Designing a nanobody against a Longin domain-containing protein

A lysine, with a positive charge at the tip of a long hydrocarbon stem, stands on a helix of our target, a Longin domain-containing protein from Protostomia. What should a binder offer such a residue and its neighbors?

The target sequence, which may be one domain of the protein: MALMTMIARFVDGLPLVGTMQEDEQSGRSILEYQNQAKLLFRKLGPNSPTRCSIETGPYLFHYLIEHDVCYLVMCDKMFSKRIAFNYLEDIAQEFHNNYGRRVNTVTRPYAFIEFDIYIQKARKALTDRRRNINTINNQLQDVQRIM

The starting nanobody (VHH): EVQLLESGGGLVQAGDSLRLSCAASGRTDSINYMGWFRQAPGKEREFVAAIFLLLGSKYYADSVKGRFTISRDNAKNTVYLQMNSLKPEDTAIYYCAATTKIGSDENFSPSRFDYWGQGTQVTVSS

Folding the sequences together gives this model.
Amino acid sequence: MALMTMIARFVDGLPLVGTMQEDEQSGRSILEYQNQAKLLFRKLGPNSPTRCSIETGPYLFHYLIEHDVCYLVMCDKMFSKRIAFNYLEDIAQEFHNNYGRRVNTVTRPYAFIEFDIYIQKARKALTDRRRNINTINNQLQDVQRIM
Amino acid sequence: EVQLLESGGGLVQAGDSLRLSCAASGRTDSINYMGWFRQAPGKEREFVAAIFLLLGSKYYADSVKGRFTISRDNAKNTVYLQMNSLKPEDTAIYYCAATTKIGSDENFSPSRFDYWGQGTQVTVSS
């Protein structure tokens, strides 16, 4: 199960999008893992792998680095790693298409919090993984065809 | 310039316990993982255990899981390997290792580690 998603700038670890207080129905443990993810973002550098999974307590952090942005999801250890990285790839493509030009110019944290709407839709599709990930991708593509 | 110094090896009987220590000195602020490898006679060096220093995440080879525990002194750059229920096949030279790289989720191969200790002999008799 995907429990938390965070997006940060690669060069300095500045948080760009993240799970907010509305996702704390499971308690204060989400805040602790948010802080751990921020520490990890600040440790990443040019020699870091662009895809990696790291254990933290009962969970895994999966992260993907693309276009100077880090995308991270926290999942149960039993959640499919392949499905988690497909989710991150979808998130990364959409984020880059909408905000890629602005990433290096923002100075305040969480400058792109409106992207959380897309994250929640993608998480919902991920929770229903066996039903149809291709259907949700097609719906998101139709929204983007306004270009 | 990281130096690693192992201690705690020795000769024990099967079923006994032993604790290894590894102290890191020098430019240790760039180290991301510390861990243990071992090399038995006629075999390649193999991964035993590692700890991610930033988050405290611990990793174990399947052959030692449940028997060995890696730990760290939070105030020092020292890691420990507690080895319980030792078997003759645990007989090896145990090496402390460290790397500045963020780890891979697949495995901890020796080629990913930048710094190595001199090794400490562990011998488990039947």

All structures and outcomes here come from computation, and none has been measured in an experiment. Each trial makes replacements in the parent, the best design so far, and is compared with it. Residues are numbered sequentially along each chain, not by an antibody scheme, and CDR1, CDR2 and CDR3 are the binder's variable loops.

1. What happens with D29E in CDR1, L55M and Y59W in CDR2, and I102S in CDR3? The starting design has no reliable placement on the target, so the old residues have no known partners. Result: The variant comes out behind in the prediction. It is no more clearly placed, and contacts cannot explain the loss.

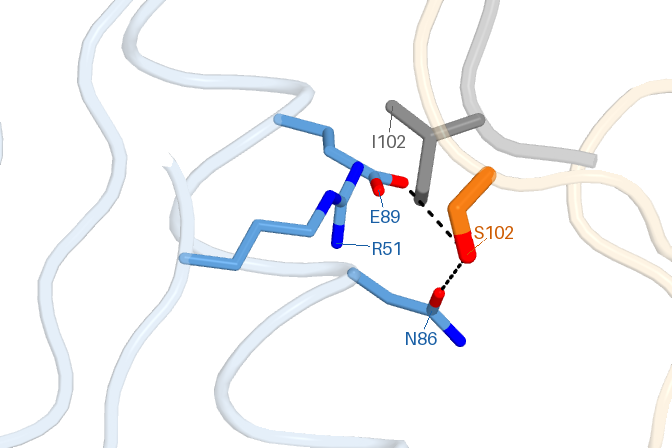
I102S near target R51, N86 and E89, with the parent laid onto the variant's pose, the old side chain gray, the new one orange and target residues blue. Throughout, dashed lines are the polar contacts of just the one model drawn; the text counts only contacts that most of the models share.

2. Does D114Q, which removes a negative charge from CDR3, make a difference? The contacts of D114 are unknown. Result: The prediction is essentially unchanged, and the parent stays. How the binder sits remains uncertain.

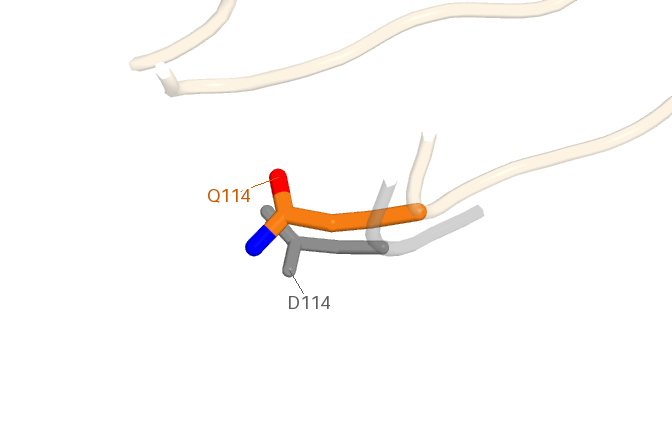
D114Q, with no target residue near enough to draw.

3. How do F52I, L54S and L55V in CDR2 fare alongside D105T in CDR3? They shrink three hydrophobic side chains and remove a charge, all without established partners. Result: The combination underperforms in silico. No dependable pose emerges, so blaming the lost hydrophobic surface is only a guess.

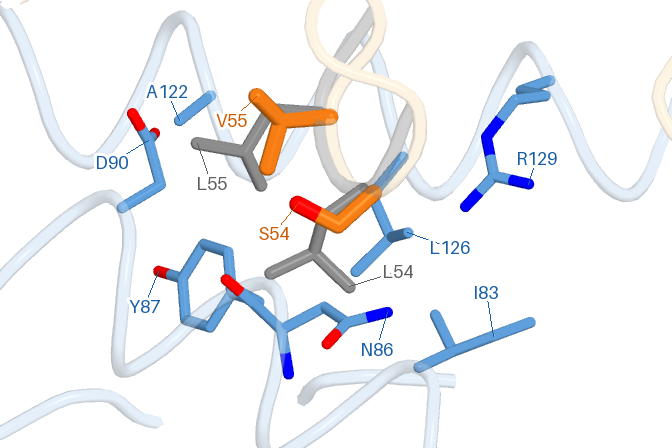
L55V and L54S near target I83, N86, Y87 and L126, with the parent laid onto the variant's pose.

4. What if the binder becomes more positive, through S57R in CDR2 and D105T in CDR3? Neither old residue can yet be located against the target. Result: The pair is predicted to be damaging. The complex stays unresolved, leaving the cause open.

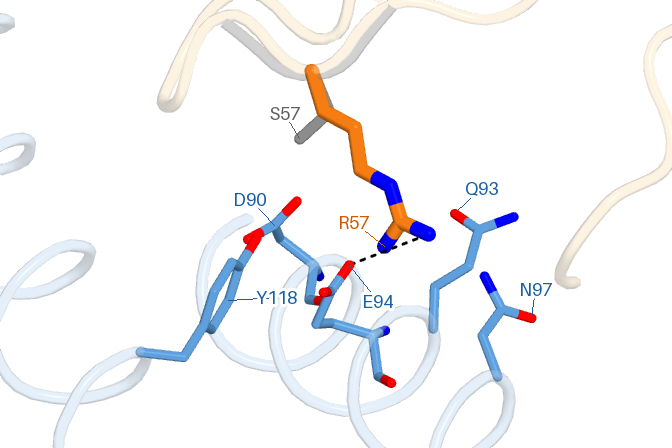
S57R near target D90, Q93 and E94, with the parent superimposed on the variant's pose.

5. What follows from Y33Q in CDR1 with I102P, G103N and D105N in CDR3? The old contacts are again unknown. Result: This variant falls behind the parent in the prediction and has no settled position. Adding proline and removing glycine may restrict the loop unhelpfully, but no replacement is tested alone.

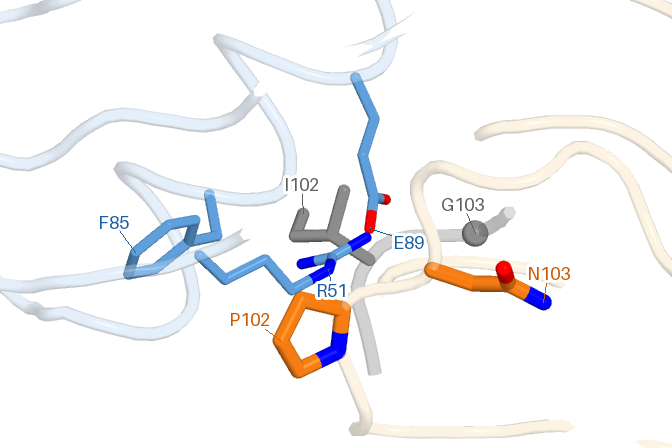
I102P and G103N near target R51, F85 and E89, with the parent laid onto the variant's pose.

6. How does the design respond to Y33M, L54R, I102W and D105Y? These take a ring from CDR1, put a charge in CDR2 and add aromatic bulk to CDR3, at positions with no assigned contacts. Result: In silico, the set underperforms. There is no trustworthy interface to show why.

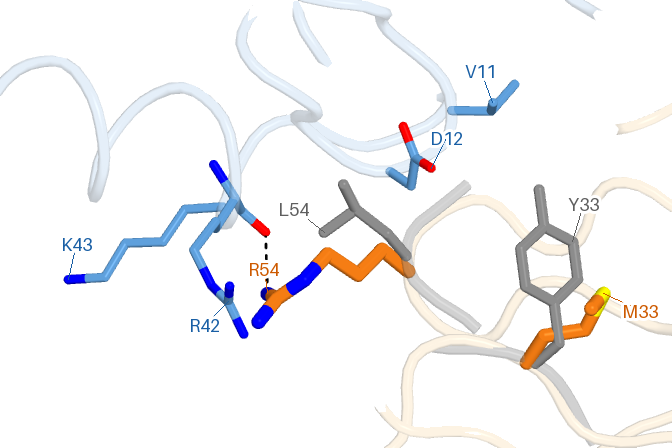
L54R and Y33M near target V11, D12, R42 and K43, with the parent superimposed on the variant's pose.

7. What does R112N do alone? It exchanges a long, positive CDR3 side chain, partners unknown, for a short neutral amide. Result: The replacement is predicted to be tolerated, with no clear gain, and is not kept. N112 makes no lasting contact with the target, which may explain the indifference.

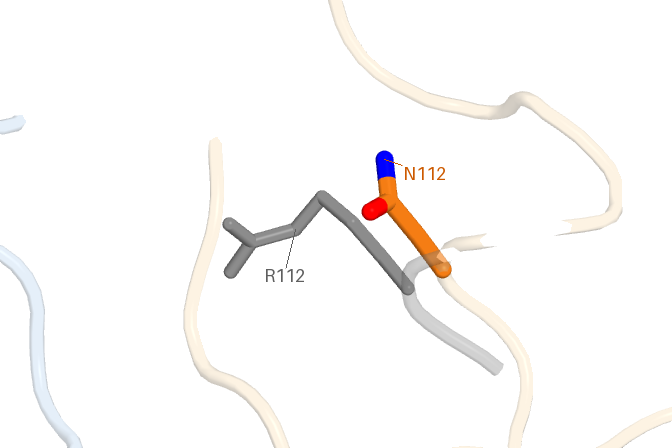
R112N, with no target residue within drawing range.

8. Does it matter if D29W puts a large ring in place of a small CDR1 acid? D29 has no defined contact in this parent. Result: The two designs come out about level, so the parent stays. W29 hydrogen bonds to target K43 through its backbone, an interaction that does not call for a tryptophan side chain.

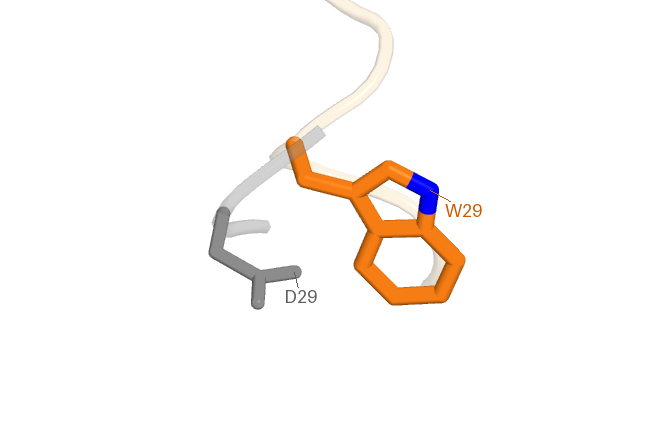
D29W, with no target residue close enough to be shown.

9. What happens when F52D and Y59I replace two CDR2 aromatics with an acid and a branched hydrocarbon? What the rings touch is still uncertain. Result: The prediction puts the variant behind. Aromatic rings often supply packing surface, but without a credible pose that explanation is tentative.

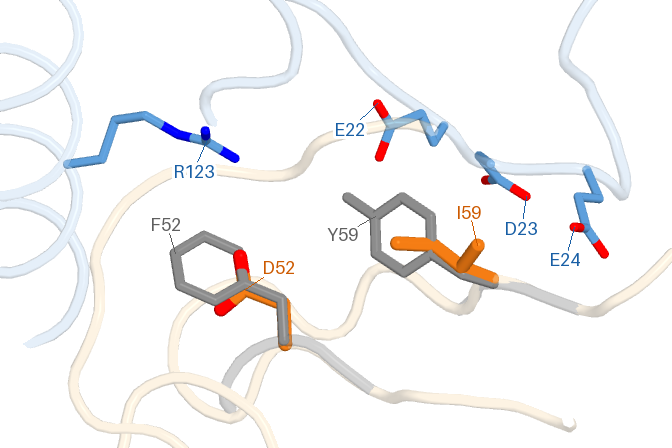
F52D and Y59I near target E22, D23, E24 and R123, with the parent laid onto the variant's pose.

10. How do N32T in CDR1 and K58R in CDR2 compare with the parent? One position stays polar and the other positive, and neither has known contacts. Result: Together they are predicted to be damaging. The binder's placement remains unclear, as does the reason.

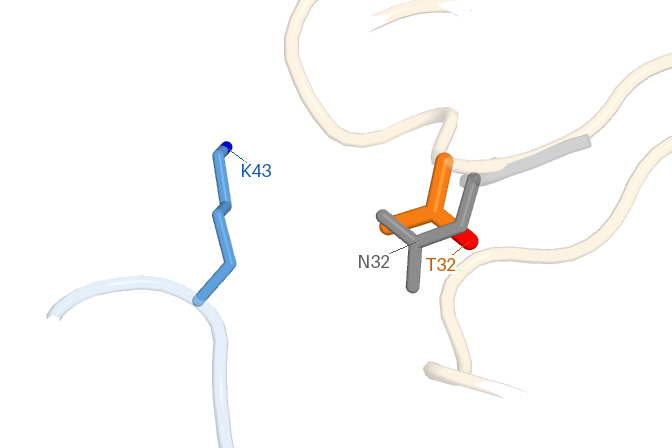
N32T beside target K43.

11. What comes of K58T in CDR2 with G103L in CDR3? A charge disappears and a glycine gains a side chain, both at positions with no established partners. Result: The variant comes out ahead in the prediction and becomes the parent. The binder now has a defined pose, in which T58 makes no persistent contact and L103 only grazes target C52. So little direct contact suggests an effect on loop shape, though neither replacement can be credited separately.

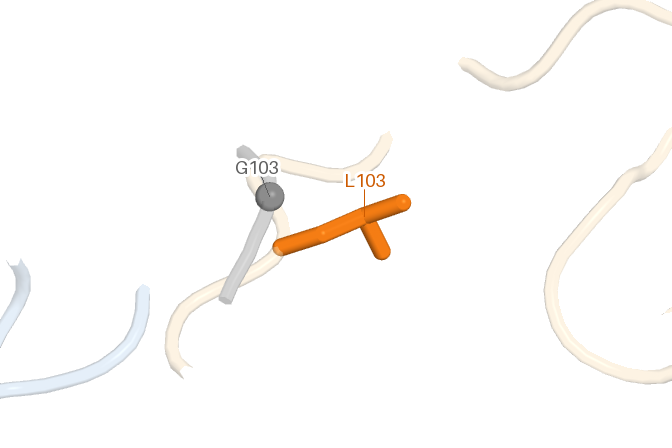
G103L, with no target residue near enough to draw.

12. What is the effect of Y33T, L55F, T58K and L103A? In the parent, binder L55 rests against target Q36 and F61, L103 brushes target C52, and Y33 and T58 have no stable partners. Result: The set underperforms in silico, and the pose becomes uncertain again. Phenylalanine may fit poorly where leucine sat, but the trial also removes both replacements just adopted, which could equally account for the loss.

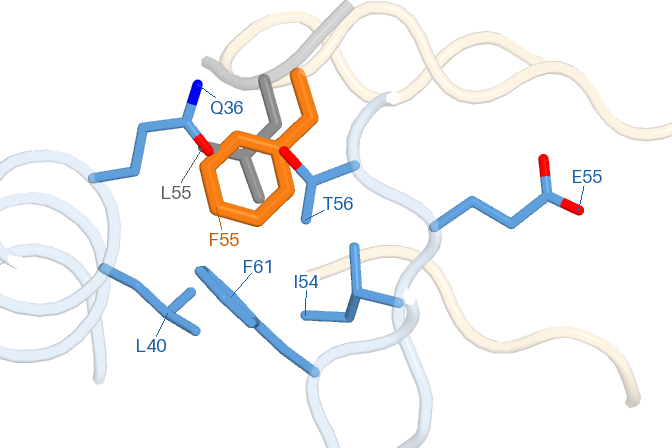
L55F among target Q36, L40, I54 and F61.

13. Can aliphatic side chains stand in for rings, as in F52V and Y59L? Binder F52 lies against target L40, on a helix, and I54, on a strand, while binder Y59 just reaches target I54 and E55. Result: The variant comes out far behind in the prediction and loses its defined placement. Valine is plausibly too short to span the hydrophobic surface between helix and strand. Trials 3 and 9 agree, although F52 is never replaced alone.

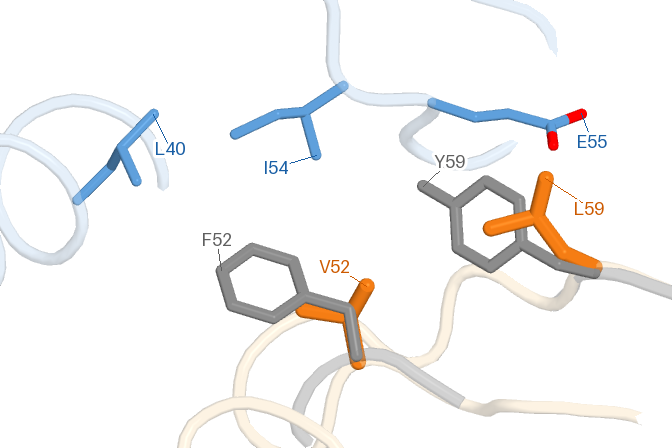
F52V and Y59L near target L40, I54 and E55, with the variant laid onto the parent's pose.

14. Where do D29S in CDR1 and L53W in CDR2 leave the design? The backbone of binder D29 hydrogen bonds to target K43, and binder L53 has no regular target contact. Result: The pair is predicted to be damaging, and no reliable pose remains. Serine could make the same backbone bond, so the bulky tryptophan may be disturbing CDR2, though the lost charge could also matter.

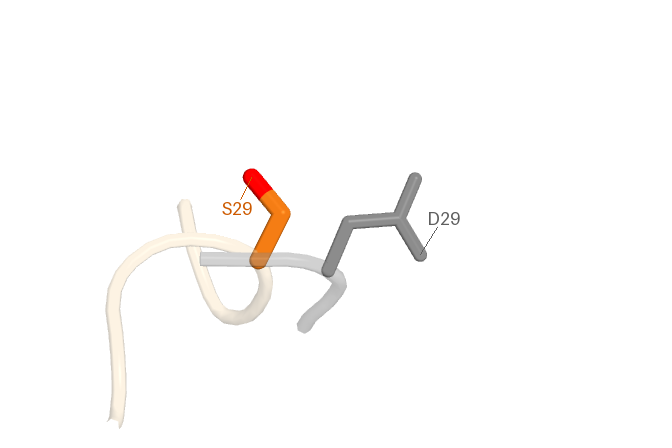
D29S, with no target residue within drawing range.

15. Does S109R, which adds a long positive side chain to CDR3, change anything? S109 has no consistent contact with the target. Result: The replacement is predicted to be advantageous and is carried forward. R109 has no steady partner either, but the interface shifts elsewhere. Binder Y59 settles against target E55, binder S104 hydrogen bonds to the backbone of target S53, and binder D105 forms a backbone-to-backbone hydrogen bond with that same serine. Meanwhile, binder D29 loses its bond to target K43, and S104 leaves target P49. The arginine probably acts indirectly, favoring a CDR3 conformation that pairs with the target strand.

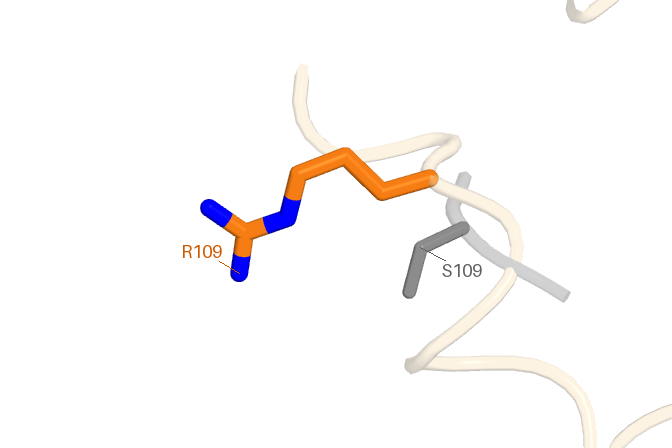
S109R, with no target residue close enough to be shown.

16. What if two serines grow, through S57Y in CDR2 and S104L in CDR3? S57 hydrogen bonds to the backbone of target E55, while S104 touches target C52 and bonds to the backbone of target S53. Result: The variant underperforms by a wide margin in silico and cannot be placed with confidence. A serine hydroxyl can approach a strand's backbone closely, whereas leucine has no hydroxyl and tyrosine holds its own much farther out. Lost bonds and crowding are likely causes, at either position or both.

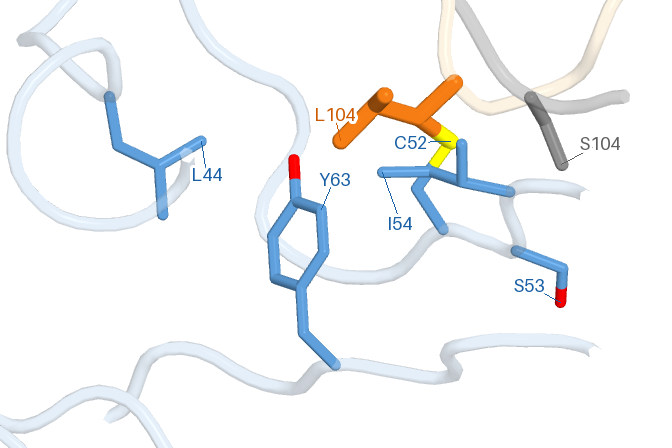
S104L among target L44, C52, S53, I54 and Y63.

17. How does L54S fare by itself? This CDR2 leucine nestles against target L39, L40 and K43 on the helix. Result: It comes out behind in the prediction. S54 only skims target L39 and K43 and no longer reaches L40. Two leucines and a lysine's stem form a greasy surface that a small polar side chain presumably covers poorly. The same replacement may have contributed to the loss in trial 3.

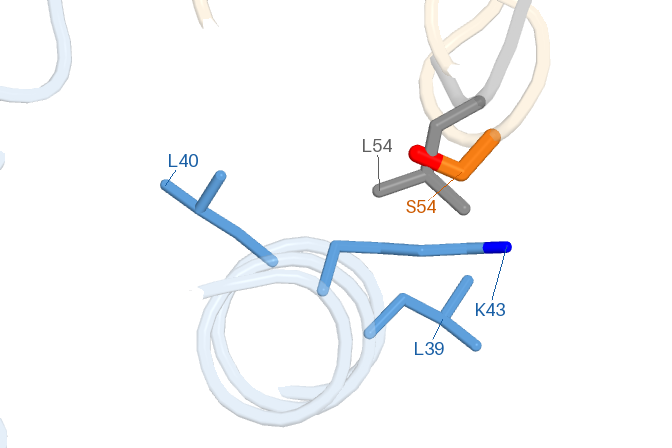
L54S beside target L39, L40 and K43.

18. What do N32Q and Y33S in CDR1 bring together with F108Y and R112N in CDR3? Binder N32 hydrogen bonds to target K43, and the other three have no lasting target contacts. Result: The variant far outperforms the parent in silico, and all four replacements are kept. Q32 packs against target K43 in place of the hydrogen bond, while S33, Y108 and N112 remain without steady partners. The longer glutamine may lie better along the lysine, but that hardly explains so large a gain. R112N alone is neutral on the starting design, and the credit here belongs to the group.

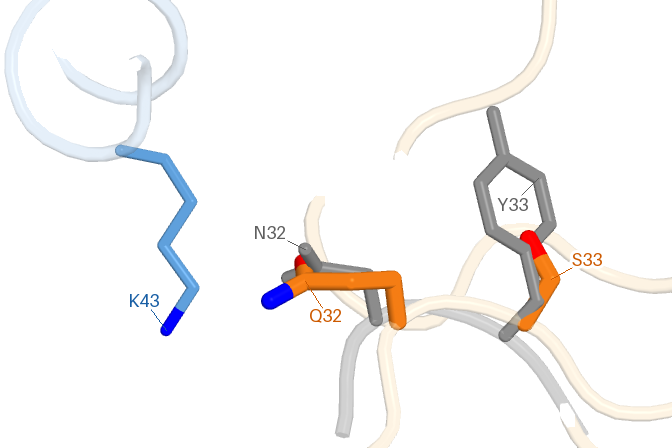
N32Q and Y33S near target K43.

The best design overall is that of trial 18, which comes out far ahead of the start in the prediction and has a confidently modelled interface. It carries N32Q, Y33S, K58T, G103L, F108Y, S109R and R112N.

Its sequence: EVQLLESGGGLVQAGDSLRLSCAASGRTDSIQSMGWFRQAPGKEREFVAAIFLLLGSTYYADSVKGRFTISRDNAKNTVYLQMNSLKPEDTAIYYCAATTKILSDENYRPSNFDYWGQGTQVTVSS

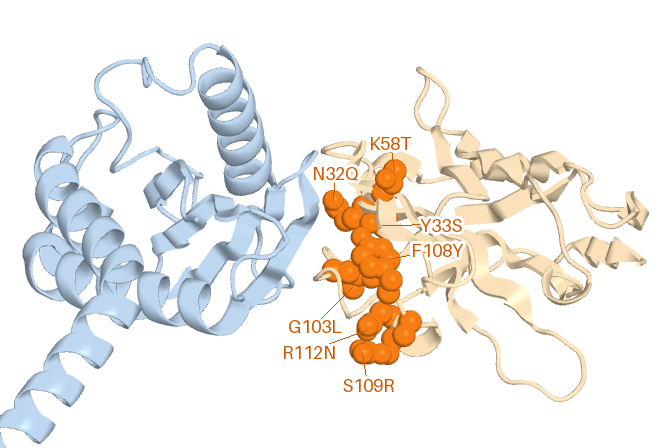
The whole final complex, with the target pale blue, the binder pale orange and the side chains that differ from the start as orange spheres.

What, then, does this target want from a binder? The predictions favor sizeable hydrophobic side chains in CDR2, where the target's helix meets its strands. Binder F52 covers target L40 and I54, binder L54 covers target L39, L40 and K43, and binder L55 meets target Q36 and F61. The evidence is most direct for L54, the only one replaced alone. Target K43, the lysine of the opening, is engaged through packing, with binder Q32 and I102 also against it.

Along the target strand, the predictions favor hydrogen bonds to the backbone. Binder S57 and Y59 bond to target E55, and binder S104 and D105 to target S53, with small hydroxyl side chains apparently suiting positions 57 and 104. Binder D105 and E106 add salt bridges to target K81, although D105 also sits near the like charge of target E55.

The changes to avoid, mostly judged from combined replacements, are shrinking the CDR2 hydrophobic residues or making them polar, stripping the rings from positions 52 and 59, and enlarging the two serines. Positions outside the contact surface also deserve attention: most retained replacements have no steady target contact, and the predictions may favor them for how they arrange the residues that do.